# A nanobody at a gamma-butyrobetaine hydroxylase-like domain

The starting design was a 119-residue nanobody, modelled against a loop-rich face of a gamma-butyrobetaine hydroxylase-like N-terminal domain-containing protein from the Terrabacteria group.

Target: MADVFHRPTGWRILAERRVFEMTWDDAQVSEYAWEPFRRACPCAYCAGEGAYKGNVSADTTFTEKQTELKEVYAVGRYGLTPEWDDGHDTGIYTFKMLRRAAGLE

Starting nanobody: EVQLVESGGGLVKPGGSLRLSCAASGFTSSYHPMYWFRQAPGKEREFVSAISGRGYTDYADSVKGRFTISRDNAKNSLYLQMNSLRAEDTAVYYCVTLTADDDKTKYYWGQGTLVTVSS

Structure prediction before any mutation:
């Protein structure tokens, strides 16, 4: 087993299908529909931290801007941050989290 | 090592103002979100405000319009301007940042600075 950690080789915002697509160094492809992607935000405001529950749950109704994916930025060599049309960009999604979410790990 | 040190707490009358500061060290990233949390005596820690590396802000409903979060990435510092203070704002205020390692996010917390709002 030479490499257990996989890195993306690229990503795209596919607006017509409202998905975020990632390609990986093991030739796998993963897709993340925008609304579930937003709902999975791991930041403390959305997901909580410790005893703080956070503000996003399965029952949260998002505004249109909150689920409109505007841009995605790399964070170091281990993750990325989506920016949404409401300006929200406090979530750091690690590449390991993204692979697990897609069933690739 | 990530370190967060809060300052600026103190005693203030209702309706008054305070400005909290947080000096951060051990990381240099404009991408890391930073937060203010607070804990009143006998209560759980609660979210106050967040600011992203690009300047997006969120606030708890209880402080919207009264508190303003800001950051200075060149100084690696976080600020909370608190206006129109009320007795229920009495708490220890914590500077918090989110980073990531291997496969999960990690939160780092400062020691806290006490704000007392009292007549």
């Amino acid at each position: 087993m030479a490499d257990v950690f996989h890195r993306p080789t690229g990503w795209r915002i596919l607006a017509e299908r409202r998905v975020f697509e990632m390609t990986w160094d093991d030739a796998q492809v993963s897709e993340y529909a925008w609304e579930p992607f937003r709902r999975a935000c791991p930041c403390a405001y959305c997901a909580g931290e410790g005893a703080y529950k956070g503000n996003v749950s399965a029952d949260t109704t998002f505004t249109e801007k909150q689920t409109e994916l505007k841009e995605v930025y790399a964070v170091g060599r281990y993750g990325l941050t989506p920016e949404w049309d409401d300006g929200h960009d406090t979530g750091i999604y690690t590449f390991k989290m993204l692979r697990r979410a897609a069933g690739l790990e | 090592e990530v370190q967060l040190v809060e300052s600026g707490g103190g005693l203030v009358k209702p309706g008054g103002s305070l400005r909290l500061s947080c000096a951060a060290s051990g990381f240099t990233s404009s991408y890391h979100p930073m937060y203010w949390f607070r804990q009143a005596p006998g209560k759980e820690r609660e979210f106050v405000s967040a600011i992203s590396g690009r300047g997006y802000t969120d606030y708890a409903d209880s402080v919207k319009g009264r508190f303003t979060i800001s950051r200075d990435n060149a100084k690696n510092s976080l600020y909370l301007q608190m206006n129109s203070l009320r007795a229920e704002d009495t708490a220890v205020y914590y500077c918090v940042t989110l980073t990531a390692d291997d496969d999960k996010t990690k939160y780092y917390w400062g020691q806290g600075t006490l704000v007392t709002v009292s007549s």

Every structure and outcome here reflects a prediction model's view of the interface, with nothing measured in a lab. Residues are numbered sequentially along each chain, without an antibody scheme.

The nanobody's Tyr35 in CDR1 and Tyr107 in CDR3 both hydrogen-bonded to the backbone of the target's helical Ala44, while framework residues Phe37 and Phe47 lay against target Tyr52. CDR2 followed the target loop from Gly87 to Thr90, and CDR3 reached target Tyr78 on a strand. Each mutant was made from the template, meaning the best design so far.

## The tyrosines of the binding loops

Y56V sharply lowered the predicted affinity. The binder's Tyr56, in CDR2, had rested on target Gly87 and His88, and with valine there the model could not place the nanobody reliably. A short, branched side chain probably could not cover this loop as a flat ring did.

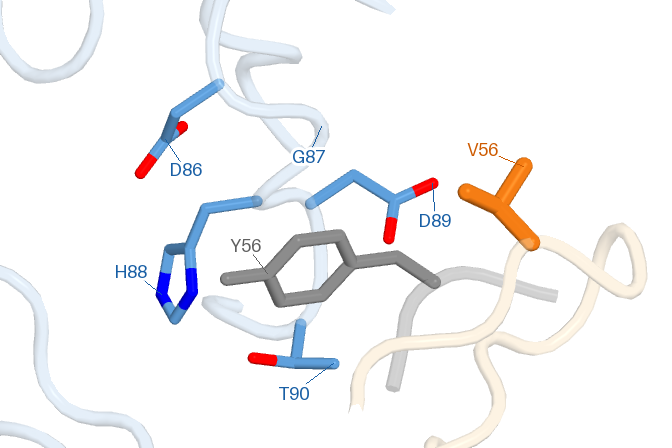
Y56V beside target Asp86 to Thr90, with the old side chain in gray, the new one in orange and target residues in blue. Throughout, dashed lines are the polar contacts of just the one model drawn; a bond that most other predictions lack is treated as absent in the text.

For Y56H with Y107D, the model expected binding to fall. One mutation shrank the ring over target Gly87 and His88, and the other replaced the ring beside target Glu49 with an acid. No dependable pose emerged, and either could have been responsible.

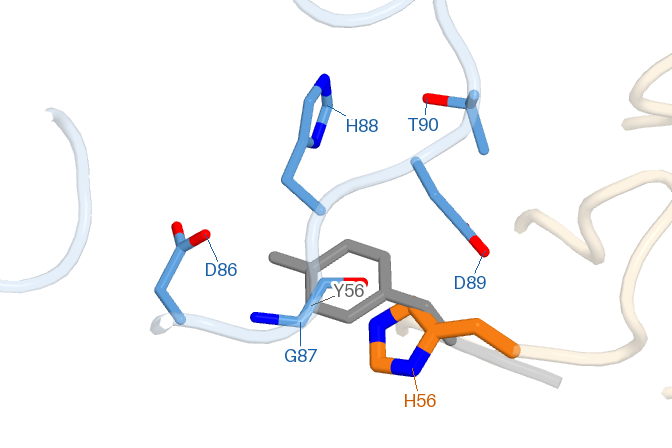
Y56H at the target loop from Asp86 to Thr90.

With Y31I and Y107F, recognition of the target was predicted to deteriorate. The binder's Tyr31, in CDR1, had no consistent contact, whereas phenylalanine at 107 lacked the hydroxyl for bonding to target Ala44. That made Y107F the likelier cause, though the pose was uncertain and the mutations came together.

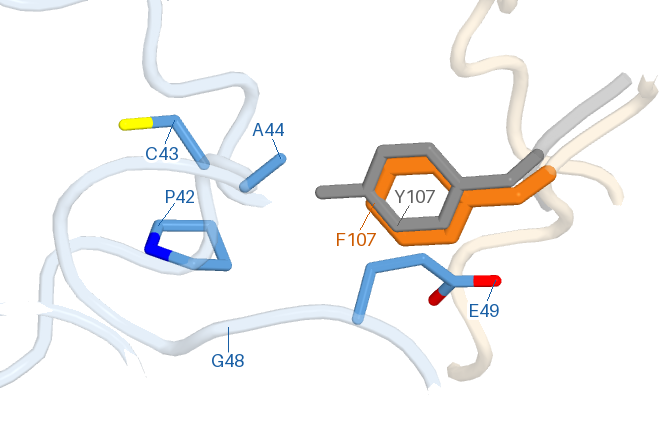
Y107F near target Pro42, Ala44 and Glu49.

When the binder underwent Y35F and Y107D, its complex was expected to form far less readily. Both tyrosines that had bonded to the backbone of target Ala44 were gone, which may explain why no convincing arrangement was found.

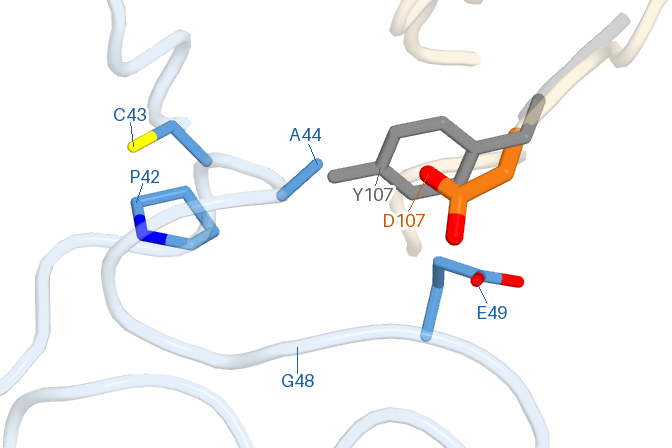
Y107D with target Pro42, Ala44 and Glu49.

## CDR3 and the serine of CDR2

All told, the L98S mutant was predicted to bind more strongly, and it became the template. The binder's Leu98, in CDR3, had only grazed target Ile92, and serine made no lasting contact. Elsewhere, framework Glu44 settled against target Ala51. Shedding a bulky side chain may have let the nanobody adjust its seat, but the local contacts did not explain the gain.

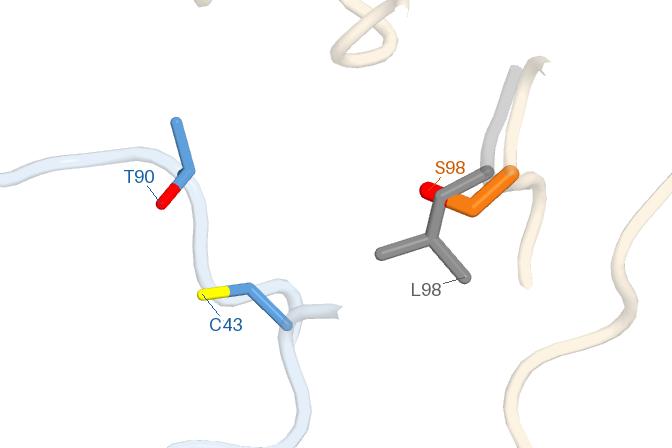
L98S shown with target Cys43 and Thr90.

The model suggested that S52T with A100G left affinity far lower than before. The binder's Ser52 had hydrogen-bonded to target Asp89 and nestled against Thr90, while its Ala100 met target Tyr78. An added methyl might have crowded the first site and a missing one loosened the second, but there was no trustworthy pose to check.

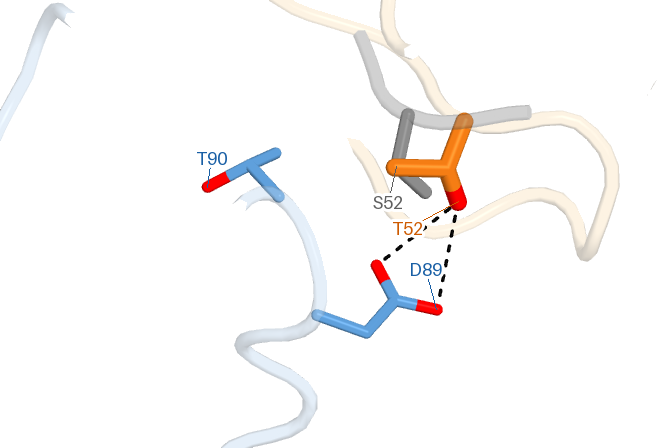
S52T next to target Asp89 and Thr90.

Y107D alone reduced the computed affinity. In this template, Tyr107 bonded to the backbones of target Pro42 and Ala44. Aspartate lost both bonds and put a negative charge close to target Glu49, where repulsion seemed likely. Binder Thr105 gained contact with target Ile92, but binder Glu44 and Asp58 came away from target Ala51 and Tyr45.

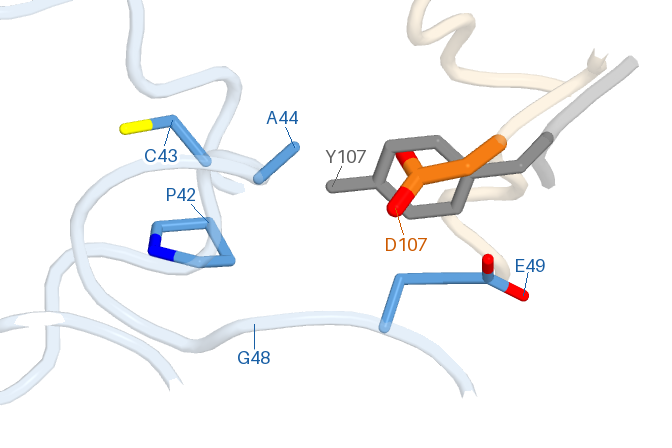
Y107D among target Pro42, Ala44 and Glu49.

For S52V with Y107N, the model expected binding to drop steeply. Valine offered no hydroxyl to target Asp89, and asparagine was probably too short to reach the target backbone as tyrosine had. The nanobody's placement was unresolved, as was each mutation's share of the loss.

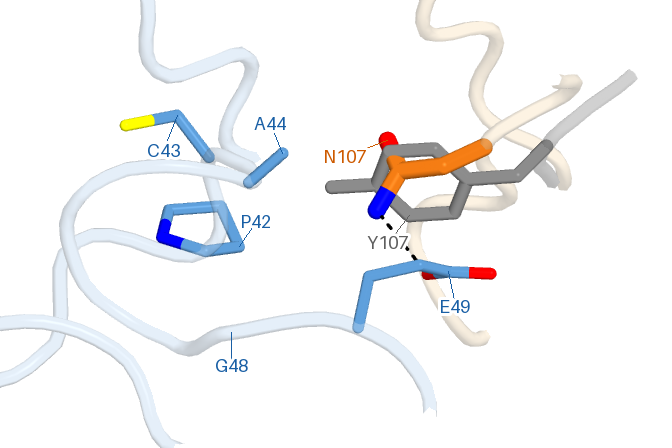
Y107N near target Pro42, Ala44 and Glu49.

With G53R, recognition was predicted to continue about unaltered, so the template kept its glycine. The new CDR2 arginine merely brushed target Ala74, Val75 and Thr81, none of which could pair with its charge, and binder Pro33 lost its contact with target Thr90.

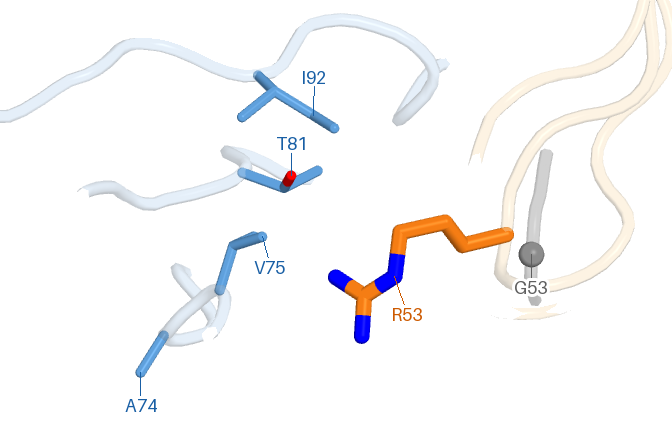
G53R with target Ala74, Val75, Thr81 and Ile92.

After S52T and K104V, the modelled complex formed far less readily and had no reliable pose. The binder's Lys104, in CDR3, had only skimmed target Met97. Every mutant that replaced binder Ser52 had now fared badly, suggesting a snug site for a small hydroxyl at target Asp89, although each carried a second mutation.

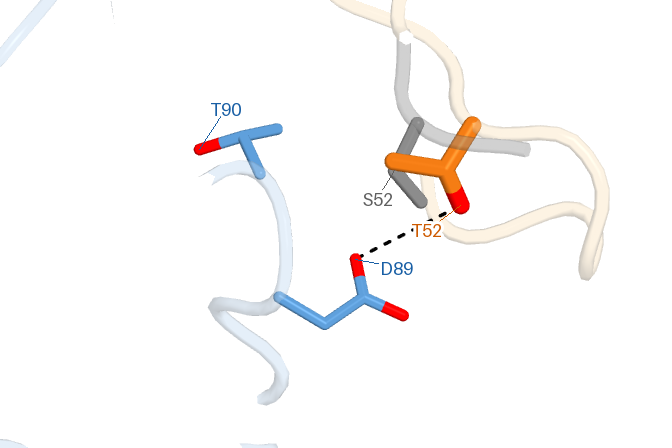
S52T facing target Asp89 and Thr90.

## CDR1 and the surface around target Ile92

The P33A mutant was predicted to bind more weakly. The binder's Pro33 had spanned target Thr90 and Ile92, whereas alanine reached only Thr90, and binder Glu44 also left target Ala51. The proline ring probably supplied useful nonpolar surface, and may have steadied CDR1.

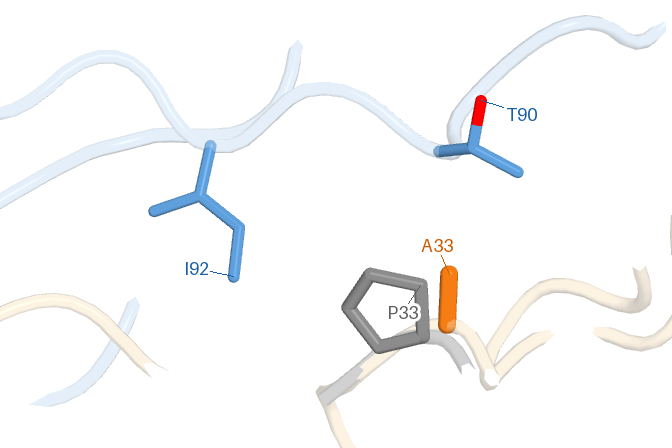
P33A beside target Thr90 and Ile92.

The model suggested that S29F with Y31D left affinity higher than before, and both joined L98S in the template. Binder position 29 had no regular target contact with either side chain, while Asp31 lightly touched target Val75, Gly76 and Ile92. Binder Ala100 gained contact with target Thr94, but binder Arg54 lost a hydrogen bond to target Tyr73 and its packing against Asp89. This mixed exchange neither explained the gain nor singled out one mutation.

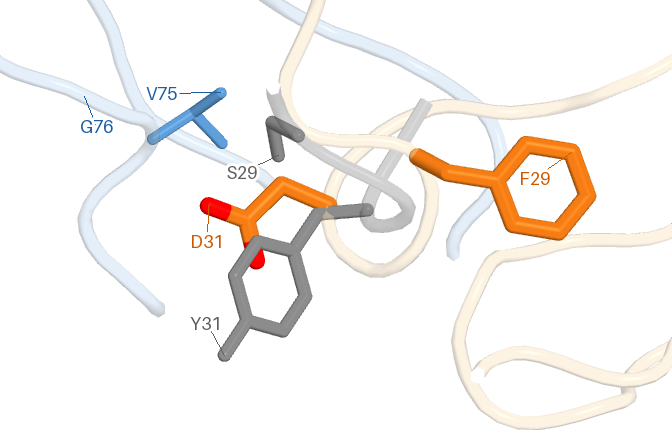
Y31D and S29F with target Val75 and Gly76.

## The middle of CDR3

A100I lowered the predicted affinity. Alanine had sat against target Tyr78 and Thr94, and isoleucine kept both while adding target Ile92. The contacts alone did not account for the loss, though a bulky, branched residue may have fitted the loop poorly.

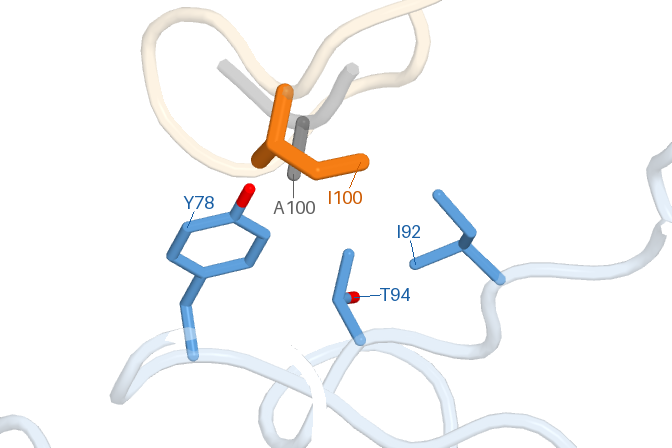
A100I against target Tyr78, Ile92 and Thr94.

For K104G, the model expected binding to fall. A glancing contact with target Met97 gave way to one with Thr94, and the neighboring binder Asp103 lost its salt bridge to target Arg100. Glycine may have made this stretch of CDR3 too flexible.

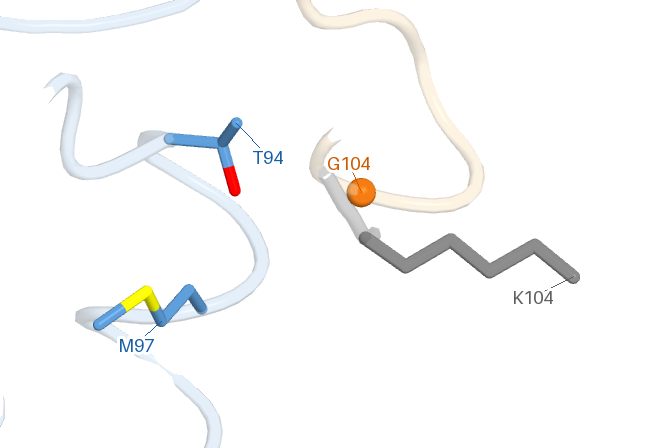
K104G near target Thr94 and Met97.

## Around target His88 and Ala44

With R54Y and Y107F, recognition was predicted to deteriorate severely. The binder's Arg54 had leaned on target Tyr73, and its Tyr107 had bonded to the target backbone. Losing the arginine, the hydroxyl or both could have mattered, and the pose was too uncertain to say more.

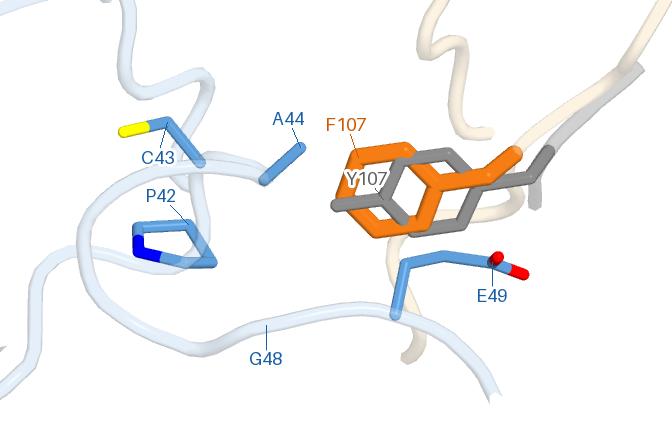
Y107F beside target Pro42, Ala44 and Glu49.

When the binder underwent Y56R, its complex was expected to form much less readily. Arginine hydrogen-bonded to the backbones of target Asp86 and Gly87 and still lay against Gly87, but no longer against His88. Together with the valine and histidine mutants, this suggested that the loop favored tyrosine's broad ring over extra polar bonds.

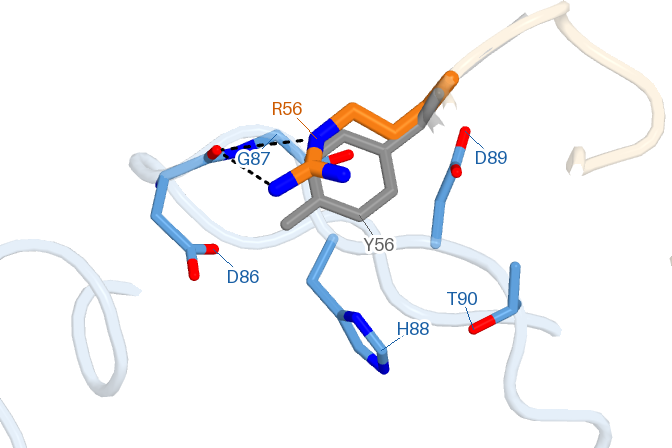
Y56R along target Asp86 to Thr90.

Overall, the mutant with Y35T and Y107F was predicted to bind far more weakly. Binder Thr35 scarcely reached target Ala44. Binder Phe107 still covered target Ala44 and Glu49, and framework Trp109 gained contact with that glutamate, yet the hydrogen bonds from both mutated positions had vanished. Packing apparently could not replace hydroxyls held out far enough to meet the target backbone.

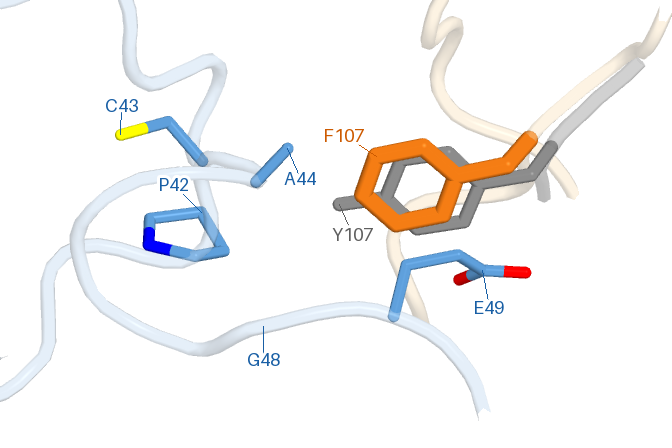
Y107F with target Pro42, Ala44 and Glu49.

## CDR3 between target Pro42 and Tyr78

The model suggested that T105Y left affinity about where it was, and the template stayed unchanged. Threonine had just reached target Pro42, Ile92 and Met97, while tyrosine made fuller contact with Pro42 and Ile92. Binder Asp103 lost its salt bridge to target Arg100, perhaps offsetting that packing.

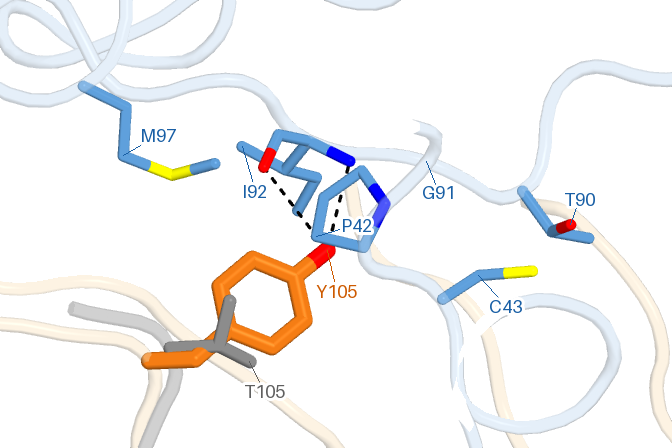
T105Y among target Pro42, Ile92 and Met97.

A100S together with T105Y raised the predicted affinity, and both were kept. This time binder Tyr105 lay against target Tyr78, Ile92 and Thr94. Binder Ser100 touched target Tyr78 but not Thr94, and binder Thr99 gained a hydrogen bond to that tyrosine, although the salt bridge to target Arg100 was again lost. Since T105Y alone had changed little, serine seemed to help, either by itself or by letting the ring settle differently.

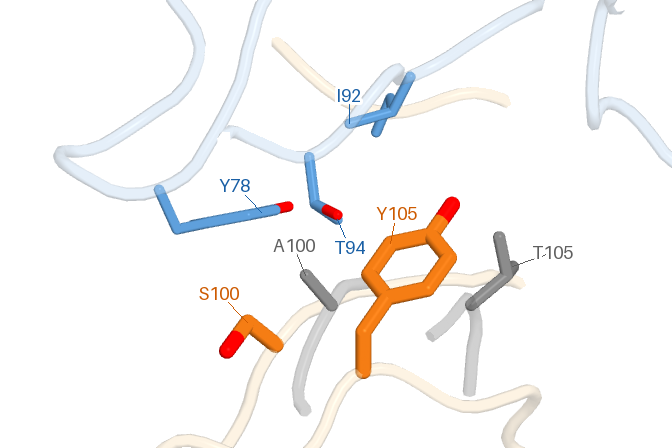
T105Y and A100S with target Tyr78, Ile92 and Thr94, the old binder laid onto the new pose.

## The interface as a whole

The best design carried S29F, Y31D, L98S, A100S and T105Y. It ranked far above the start in predicted binding, and its interface was modelled with confidence.

Final nanobody: EVQLVESGGGLVKPGGSLRLSCAASGFTFSDHPMYWFRQAPGKEREFVSAISGRGYTDYADSVKGRFTISRDNAKNSLYLQMNSLRAEDTAVYYCVTSTSDDDKYKYYWGQGTLVTVSS

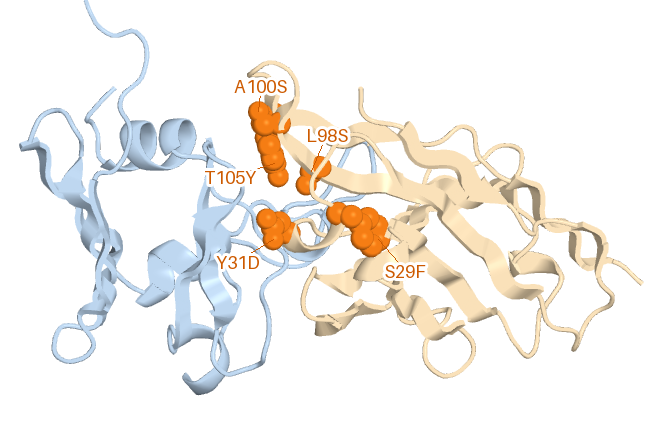
The final complex, with the target in pale blue, the binder in pale orange and side chains that differ from the start as orange spheres.

The predictions favored a binder with tyrosines at 35 and 107, bonding to the target backbone around Ala44. Along the target loop from Gly87 to Ile92, they favored tyrosine at binder position 56, proline at 33 and, on the evidence of paired mutations, serine at 52. Framework Phe37 and Phe47 supplied aromatic packing but were never varied. Near target Tyr78, the preferred combination was a small serine at binder position 100 with tyrosine at 105. Serine at 98 and the pairing of Phe29 with Asp31 also helped the binder, despite little direct contact.

The changes to avoid, by the same predictions, were an acid beside target Glu49, loss of the backbone-bonding hydroxyls, a bulky isoleucine at binder position 100, glycine at 104, and trading the ring at 56 for extra hydrogen bonds.